# Minibinder design against a protostome EF-hand protein

The target is an EF-hand domain-containing protein from Protostomia, and the sequence used may be a single domain of it. The site combines nonpolar helical surfaces with neighbouring loops rich in polar and charged residues. The binder is a 69-residue minibinder with three helices.

Target sequence: MVAQQSFTEQQIADFQEAFSLFDNKGDGRIFASQLGEVLRALGQNPTESEVKKYQAQYKSDQRISFDVFLPIFHEISRLKEPYSHDGFVEGLRHFDTEGNGMVKTSDLRHLLTTLGDKLSEDEFKDLIAGQEDSNGCINYEEFIRNLMNS

Starting binder sequence: PPLTERERIRLRAEALKDHPDSPELRPYRALRTLADAFAERNGGRQPREFVEALNEVLDRVAARIAARQ

Here is the predicted structure of the unmutated complex.
Amino acid sequence: MVAQQSFTEQQIADFQEAFSLFDNKGDGRIFASQLGEVLRALGQNPTESEVKKYQAQYKSDQRISFDVFLPIFHEISRLKEPYSHDGFVEGLRHFDTEGNGMVKTSDLRHLLTTLGDKLSEDEFKDLIAGQEDSNGCINYEEFIRNLMNS
Amino acid sequence: PPLTERERIRLRAEALKDHPDSPELRPYRALRTLADAFAERNGGRQPREFVEALNEVLDRVAARIAARQ
Repeated sequence: MVAQQSFTEQQIADFQEAFSLFDNKGDGRIFASQLGEVLRALGQNPTESEVKKYQAQYKSDQRISFDVFLPIFHEISRLKEPYSHDGFVEGLRHFDTEGNGMVKTSDLRHLLTTLGDKLSEDEFKDLIAGQEDSNGCINYEEFIRNLMNS
Repeated sequence: PPLTERERIRLRAEALKDHPDSPELRPYRALRTLADAFAERNGGRQPREFVEALNEVLDRVAARIAARQ
């Protein structure tokens, strides 16, 4: 069981300072559409599904205060898995249906251009430039290494 | 000297808010999308090591973006 901790006054002040970086109107609020960016700046890196869960409660142009933001941050900070033995390479290994260290570029394209913070087709092509073999496949260990070392 | 947590947060915020379309962010965006896909296979939960790896890449990219301003 992972123990839940309250935030200190200094931590809350630091969170509020970060939140204020996104408050372009100076009114103590951010757009609900900015929720993911604020959380990521604070090092939480929530999934898009997590962000959309909270955003669904607000109108598309609604602005939220820090008092509304802080409980969301707290909930997301509690929900991380303590550790996993899976890395990015191991995650892609589940897509390696032939077990040969390769994934189809078409599968990778589908993942990166249709999910999350979608890359455009041109961005995807730039990202994989020079990595696709003559069979339309890519070495996913090298691909992840390139991303991690960029 | 190494950047403080506060400085890292500011650089991340600048990159994400002011330079969302920067080509420098593409590796971070790609890794984040992969992490999203893998979390879906794990009941929506994301391993802490993915979060740490994403922060490391974002910090590096954000520092690079800031250095070019």

All structures and changes in binding are computed predictions, with no measurement to confirm them. Each round makes substitutions in the parent sequence, the best design so far, and is compared with it.

Round 1. R41L/V51M is predicted to bind worse and is dropped. In binder helix 2, Arg41 rests against target His94, whereas leucine finds no stable partner. In helix 3, Met51 trades valine's contact with target Lys80 for packing and a backbone hydrogen bond at target Asn45, which loses its bond to binder Tyr28. Either substitution could be responsible.

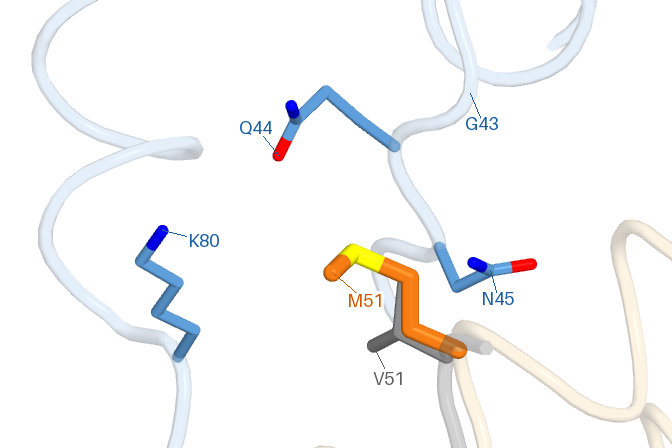
V51M near target Asn45 and Lys80, with the old side chain in gray, the new one in orange and target residues in blue. In every panel, a dashed line is a polar contact in that particular model; the text follows the consensus of the predictions, so the two can differ.

Round 2. R12K/R45I lowers predicted affinity, so the parent sequence stays. Lys12 in binder helix 1 preserves arginine's packing and hydrogen bond at target Ala41. Ile45, in a binder loop, still touches target Glu81 but cannot form arginine's salt bridge. That may be the cost, although binder Asn55 also loses its hydrogen bonds to target Gly43 and Asn45.

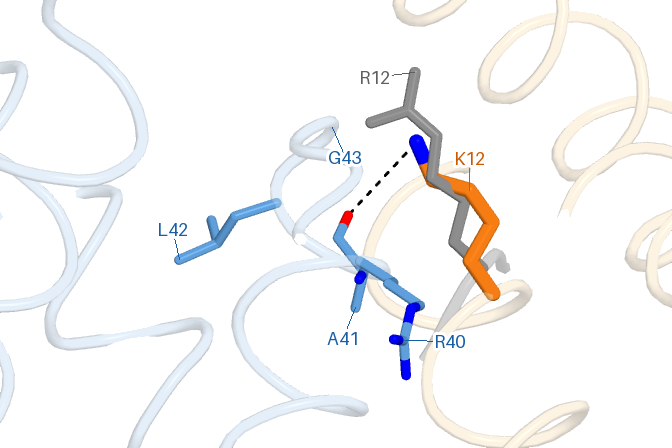
R12K beside target Arg40, Ala41 and Leu42.

Round 3. R41S/E49D leaves predicted binding about the same and is not kept. Binder Ser41 gives up the contact with target His94. In helix 3, Glu49 only grazes the target, while the shorter Asp49 packs against target Tyr83 and Ser84 and hydrogen bonds to the latter. The gain and loss may cancel, or both may be minor.

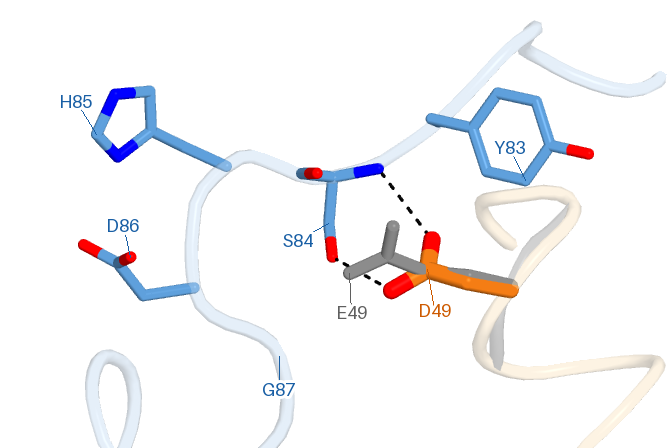
E49D along target residues Tyr83 to Gly87.

Round 4. G44H has essentially no predicted effect and is set aside. Gly44, in a binder loop, hardly reaches target Glu50. Histidine packs against it and hydrogen bonds to target Thr47, but binder Tyr28 and Arg41 lose their contacts. Extra polar contacts here bring no evident net benefit.

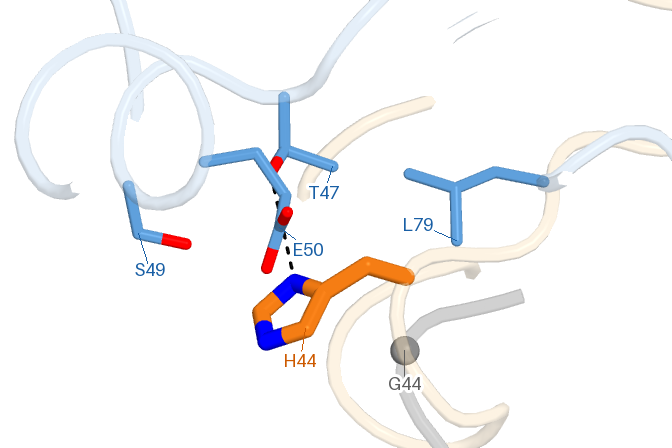
G44H near target Thr47 and Glu50.

Round 5. I9V/F38L is predicted to bind better and becomes the parent sequence. Val9 in binder helix 1 keeps target Leu42 but lets go of Ala18. Leu38 in helix 2 keeps target Phe88 and Gly91 but no longer reaches Leu92. Both side chains shrink and make less contact, so the contacts do not explain the gain, and neither can be credited alone.

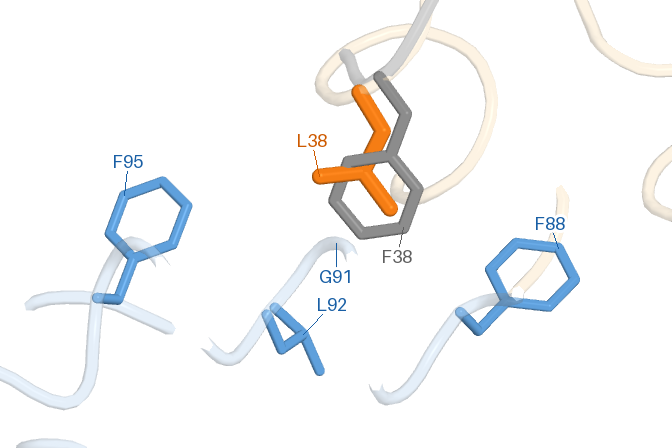
F38L facing target Phe88, Gly91, Leu92 and Phe95.

Round 6. With F50L, predicted affinity is about level, and the parent sequence stands. Leucine in binder helix 3 covers target Gly87 and Phe88 as phenylalanine does, and nearby binder Leu54 gains contact with Phe88. An aromatic ring appears unnecessary at this position.

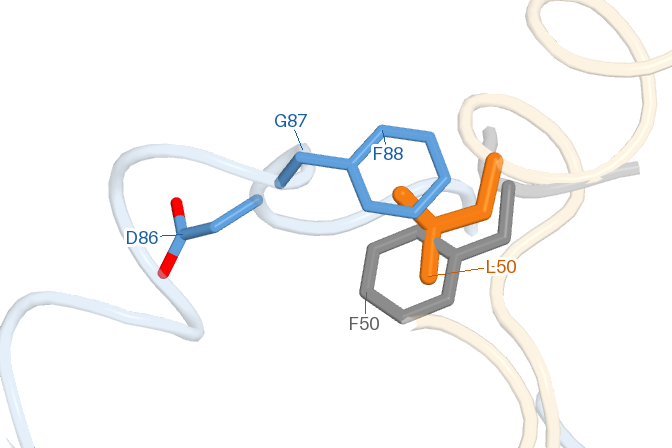
F50L against target Gly87 and Phe88.

Round 7. R26L is neutral in the calculation and is not adopted. Arg26 in binder helix 2 forms salt bridges with target Glu123 and Asp126. Leucine instead packs against target Leu119, Glu123 and Leu127. This patch offers both acidic and nonpolar partners, which may be why either chemistry serves.

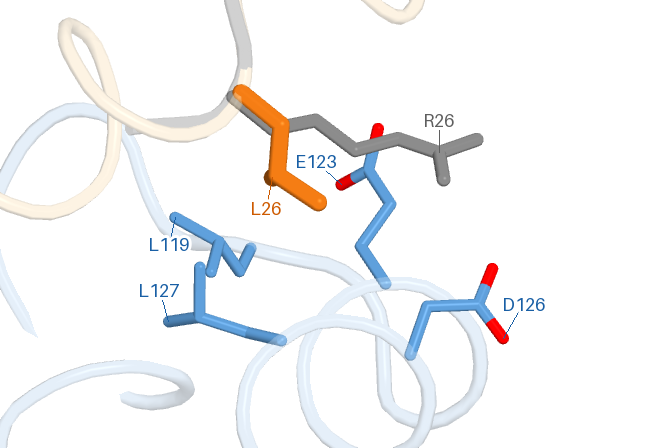
R26L among target Leu119, Glu123, Asp126 and Leu127.

Round 8. The predicted effect of Y28M is negative, and it is discarded. Tyr28 in binder helix 2 hydrogen bonds to target Asn45, while methionine has no lasting contact. The same bond disappears without penalty in rounds 4 and 6, so it is unlikely to be the whole reason. The ring may support its surroundings, since binder Arg32, Arg45 and Gln46 also lose contacts.

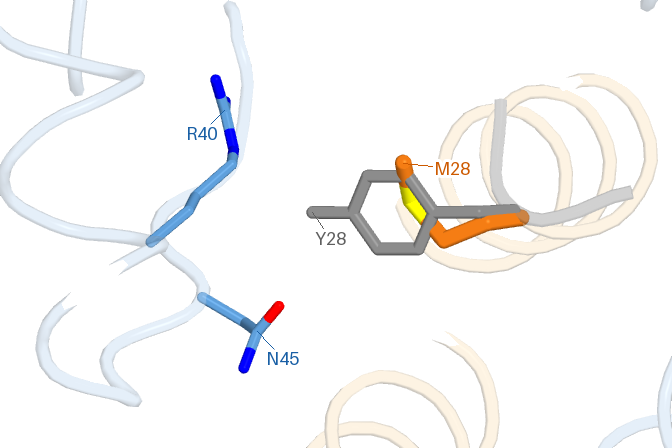
Y28M near target Arg40 and Asn45.

Round 9. F50I is favored by the calculation and is carried forward. Binder Ile50 touches target Gly87 and Phe88, like phenylalanine before it. Binder Glu49, Val51 and Leu54 gain packing on target His85, Asn45 and Phe88 respectively, while Tyr28 loses its hydrogen bond. Leucine causes much the same shifts without a gain, which suggests that isoleucine's beta-branched shape fits better.

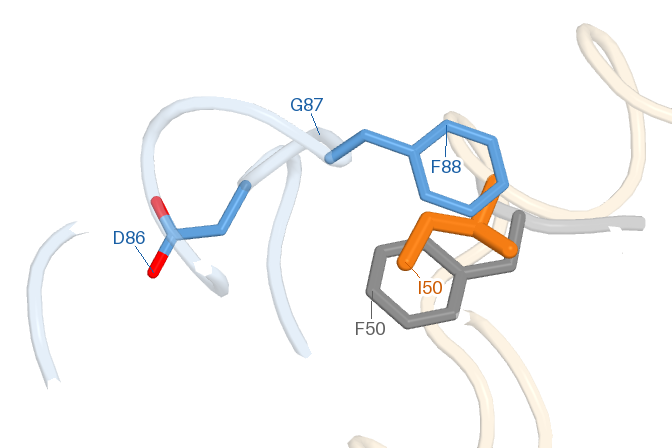
F50I beside target Asp86, Gly87 and Phe88.

Round 10. L34N/L58F is predicted to bind far worse and is rejected. Leu34 in binder helix 2 lies against target Phe88 and Leu112, and asparagine holds neither. Phe58 in helix 3 reaches target Arg40, which leucine only brushes, while binder Leu16 loses that contact. A polar amide facing a hydrophobic surface is the likelier cause, though it is not tested alone.

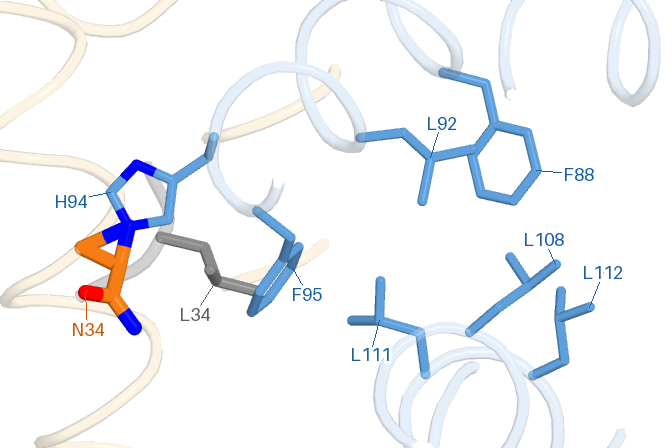
L34N facing target Phe88, Leu92, Leu111 and Leu112.

Round 11. Predicted affinity is lower for E49Y/N55D, leaving the parent sequence in place. In binder helix 3, Tyr49 retains target His85 and adds Asp86. Asp55 keeps a hydrogen bond to target Asn45 but loses asparagine's packing and hydrogen bond at target Gly43. Aspartate cannot donate to a backbone carbonyl, which may contribute to the decline.

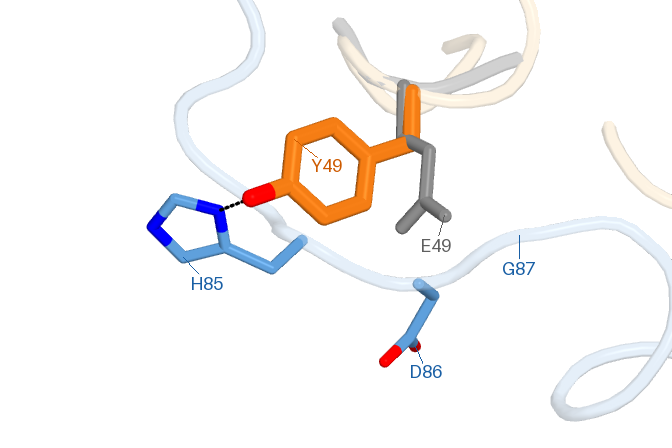
E49Y next to target His85, Asp86 and Gly87.

Round 12. L38F/A53E has a positive predicted effect and forms the new parent sequence. The restored binder Phe38 extends beyond target Phe88 and Gly91 to Leu92 and Phe95. Glu53 in helix 3 keeps alanine's contacts with target Phe88 and Met148 and adds a hydrogen bond to the Phe88 backbone. Both are plausible contributors, but phenylalanine's advantage is uncertain because its removal is part of the gain in round 5.

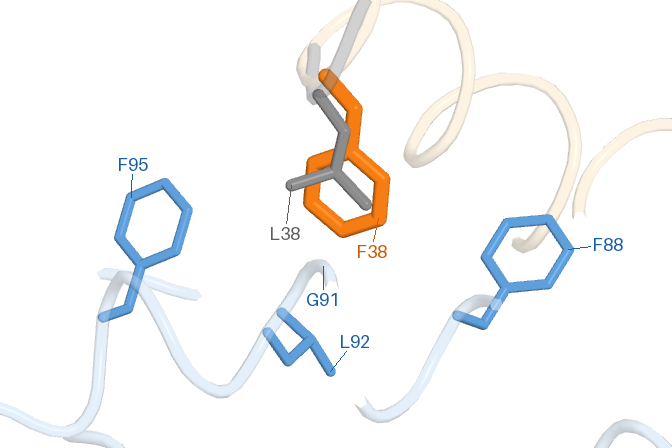
L38F with target Phe88, Gly91, Leu92 and Phe95.

Round 13. L16Y/L54V is strongly disfavored by the calculation and is dropped. Tyr16 in binder helix 1 touches target Glu37 and Arg40, just as leucine does. Val54 in helix 3 keeps target Phe88 but falls short of Asn45. The tyrosine may crowd its site or the valine may leave a gap, though the contacts say little about why the loss is so large.

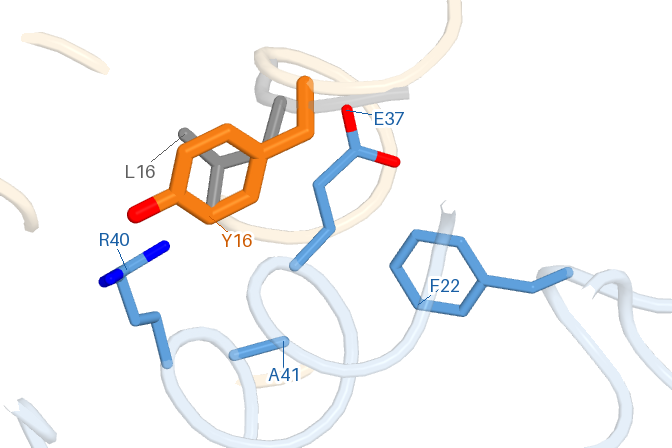
L16Y near target Glu37 and Arg40.

Round 14. V9F/K17R is predicted to bind about as well as the parent sequence, which is retained. In binder helix 1, Val9 by now only skims the target, whereas Phe9 spreads over target Asp14, Phe15, Ala18 and Leu42. Arg17 keeps target Phe22 and exchanges lysine's packing on Leu21 for a hydrogen bond to its backbone. The broader coverage yields no net predicted gain.

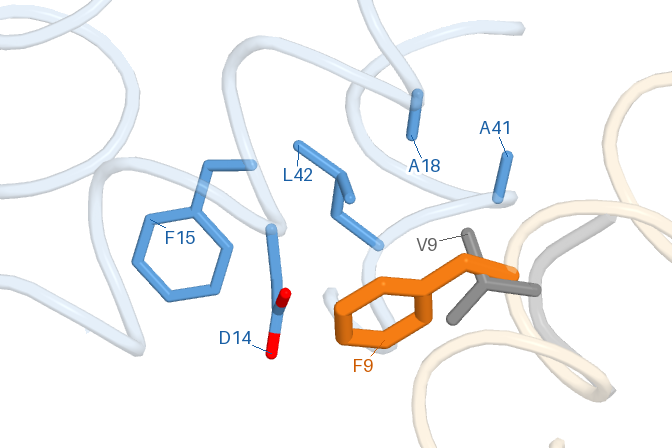
V9F among target Asp14, Phe15, Ala18 and Leu42.

Round 15. R29Y makes little difference to predicted affinity and is not kept. Arg29 in binder helix 2 forms salt bridges with target Asp117 and Glu123, hydrogen bonds to the Lys118 backbone and packs against Leu119. Tyrosine sustains none of this. New packing of binder Ala37 on target Leu111 and Leu115 may compensate, or these charge pairs may be worth little in competition with water.

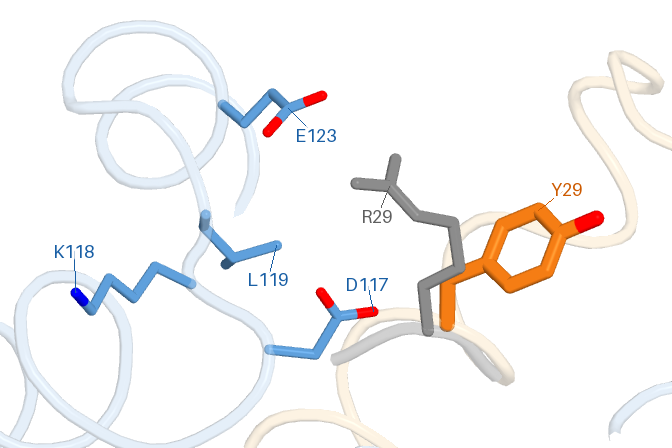
R29Y beside target Asp117, Lys118, Leu119 and Glu123.

Round 16. Predicted affinity is much lower for A35V/R64M, so the parent sequence remains. Val35 in binder helix 2 touches target Phe88 as alanine does, but it is bulkier and less suited to a helix. Met64 in helix 3 loses arginine's hydrogen bond to the backbone of Ser150, the last target residue. Crowding, the lost bond or both could account for the drop.

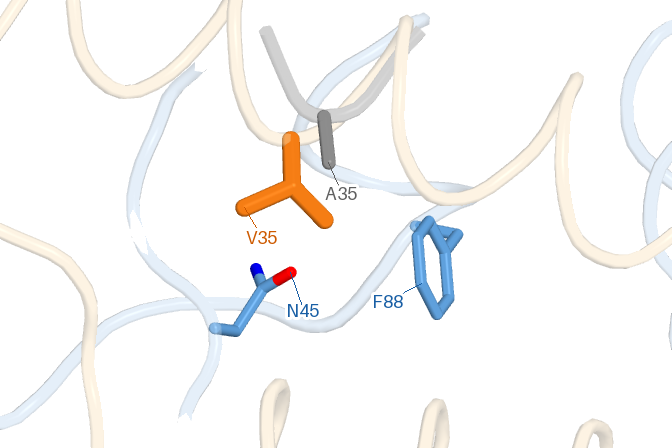
A35V near target Asn45 and Phe88.

The best design overall comes from round 12. It carries I9V/F50I/A53E, with position 38 back at phenylalanine. It is predicted to bind far better than the starting design, and its interface is modelled with confidence.

Final binder sequence: PPLTERERVRLRAEALKDHPDSPELRPYRALRTLADAFAERNGGRQPREIVEELNEVLDRVAARIAARQ

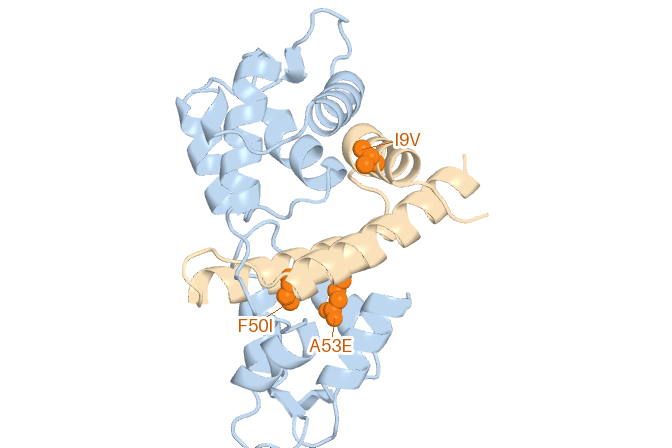
The final complex, with the target in pale blue, the binder in pale orange and side chains that differ from the start as orange spheres.

The predictions favor a closely fitted hydrophobic centre around target Phe88, supplied by binder Leu31, Leu34, Ala35, Phe38, Ile50 and Leu54. Isoleucine at binder position 50 is the only gain traced to a single substitution. Position 38 takes a large nonpolar side chain, and Glu53 suits the edge of this patch, where it reaches the target backbone. A polar residue at 34, more bulk at 35 or 16, and a shorter side chain at 54 are best avoided, although each large predicted loss involves a second substitution.

Around the centre, the predictions favor keeping binder Tyr28 near target Asn45 and, less certainly, Arg45 at target Glu81, Asn55 at target Gly43 and Arg64 at the target's C-terminus. The salt bridges of binder Arg26 and Arg29 each appear replaceable. Extra contacts at binder positions 9, 44 and 49 come with no predicted gain, so fit at the centre appears to matter more than a wider footprint.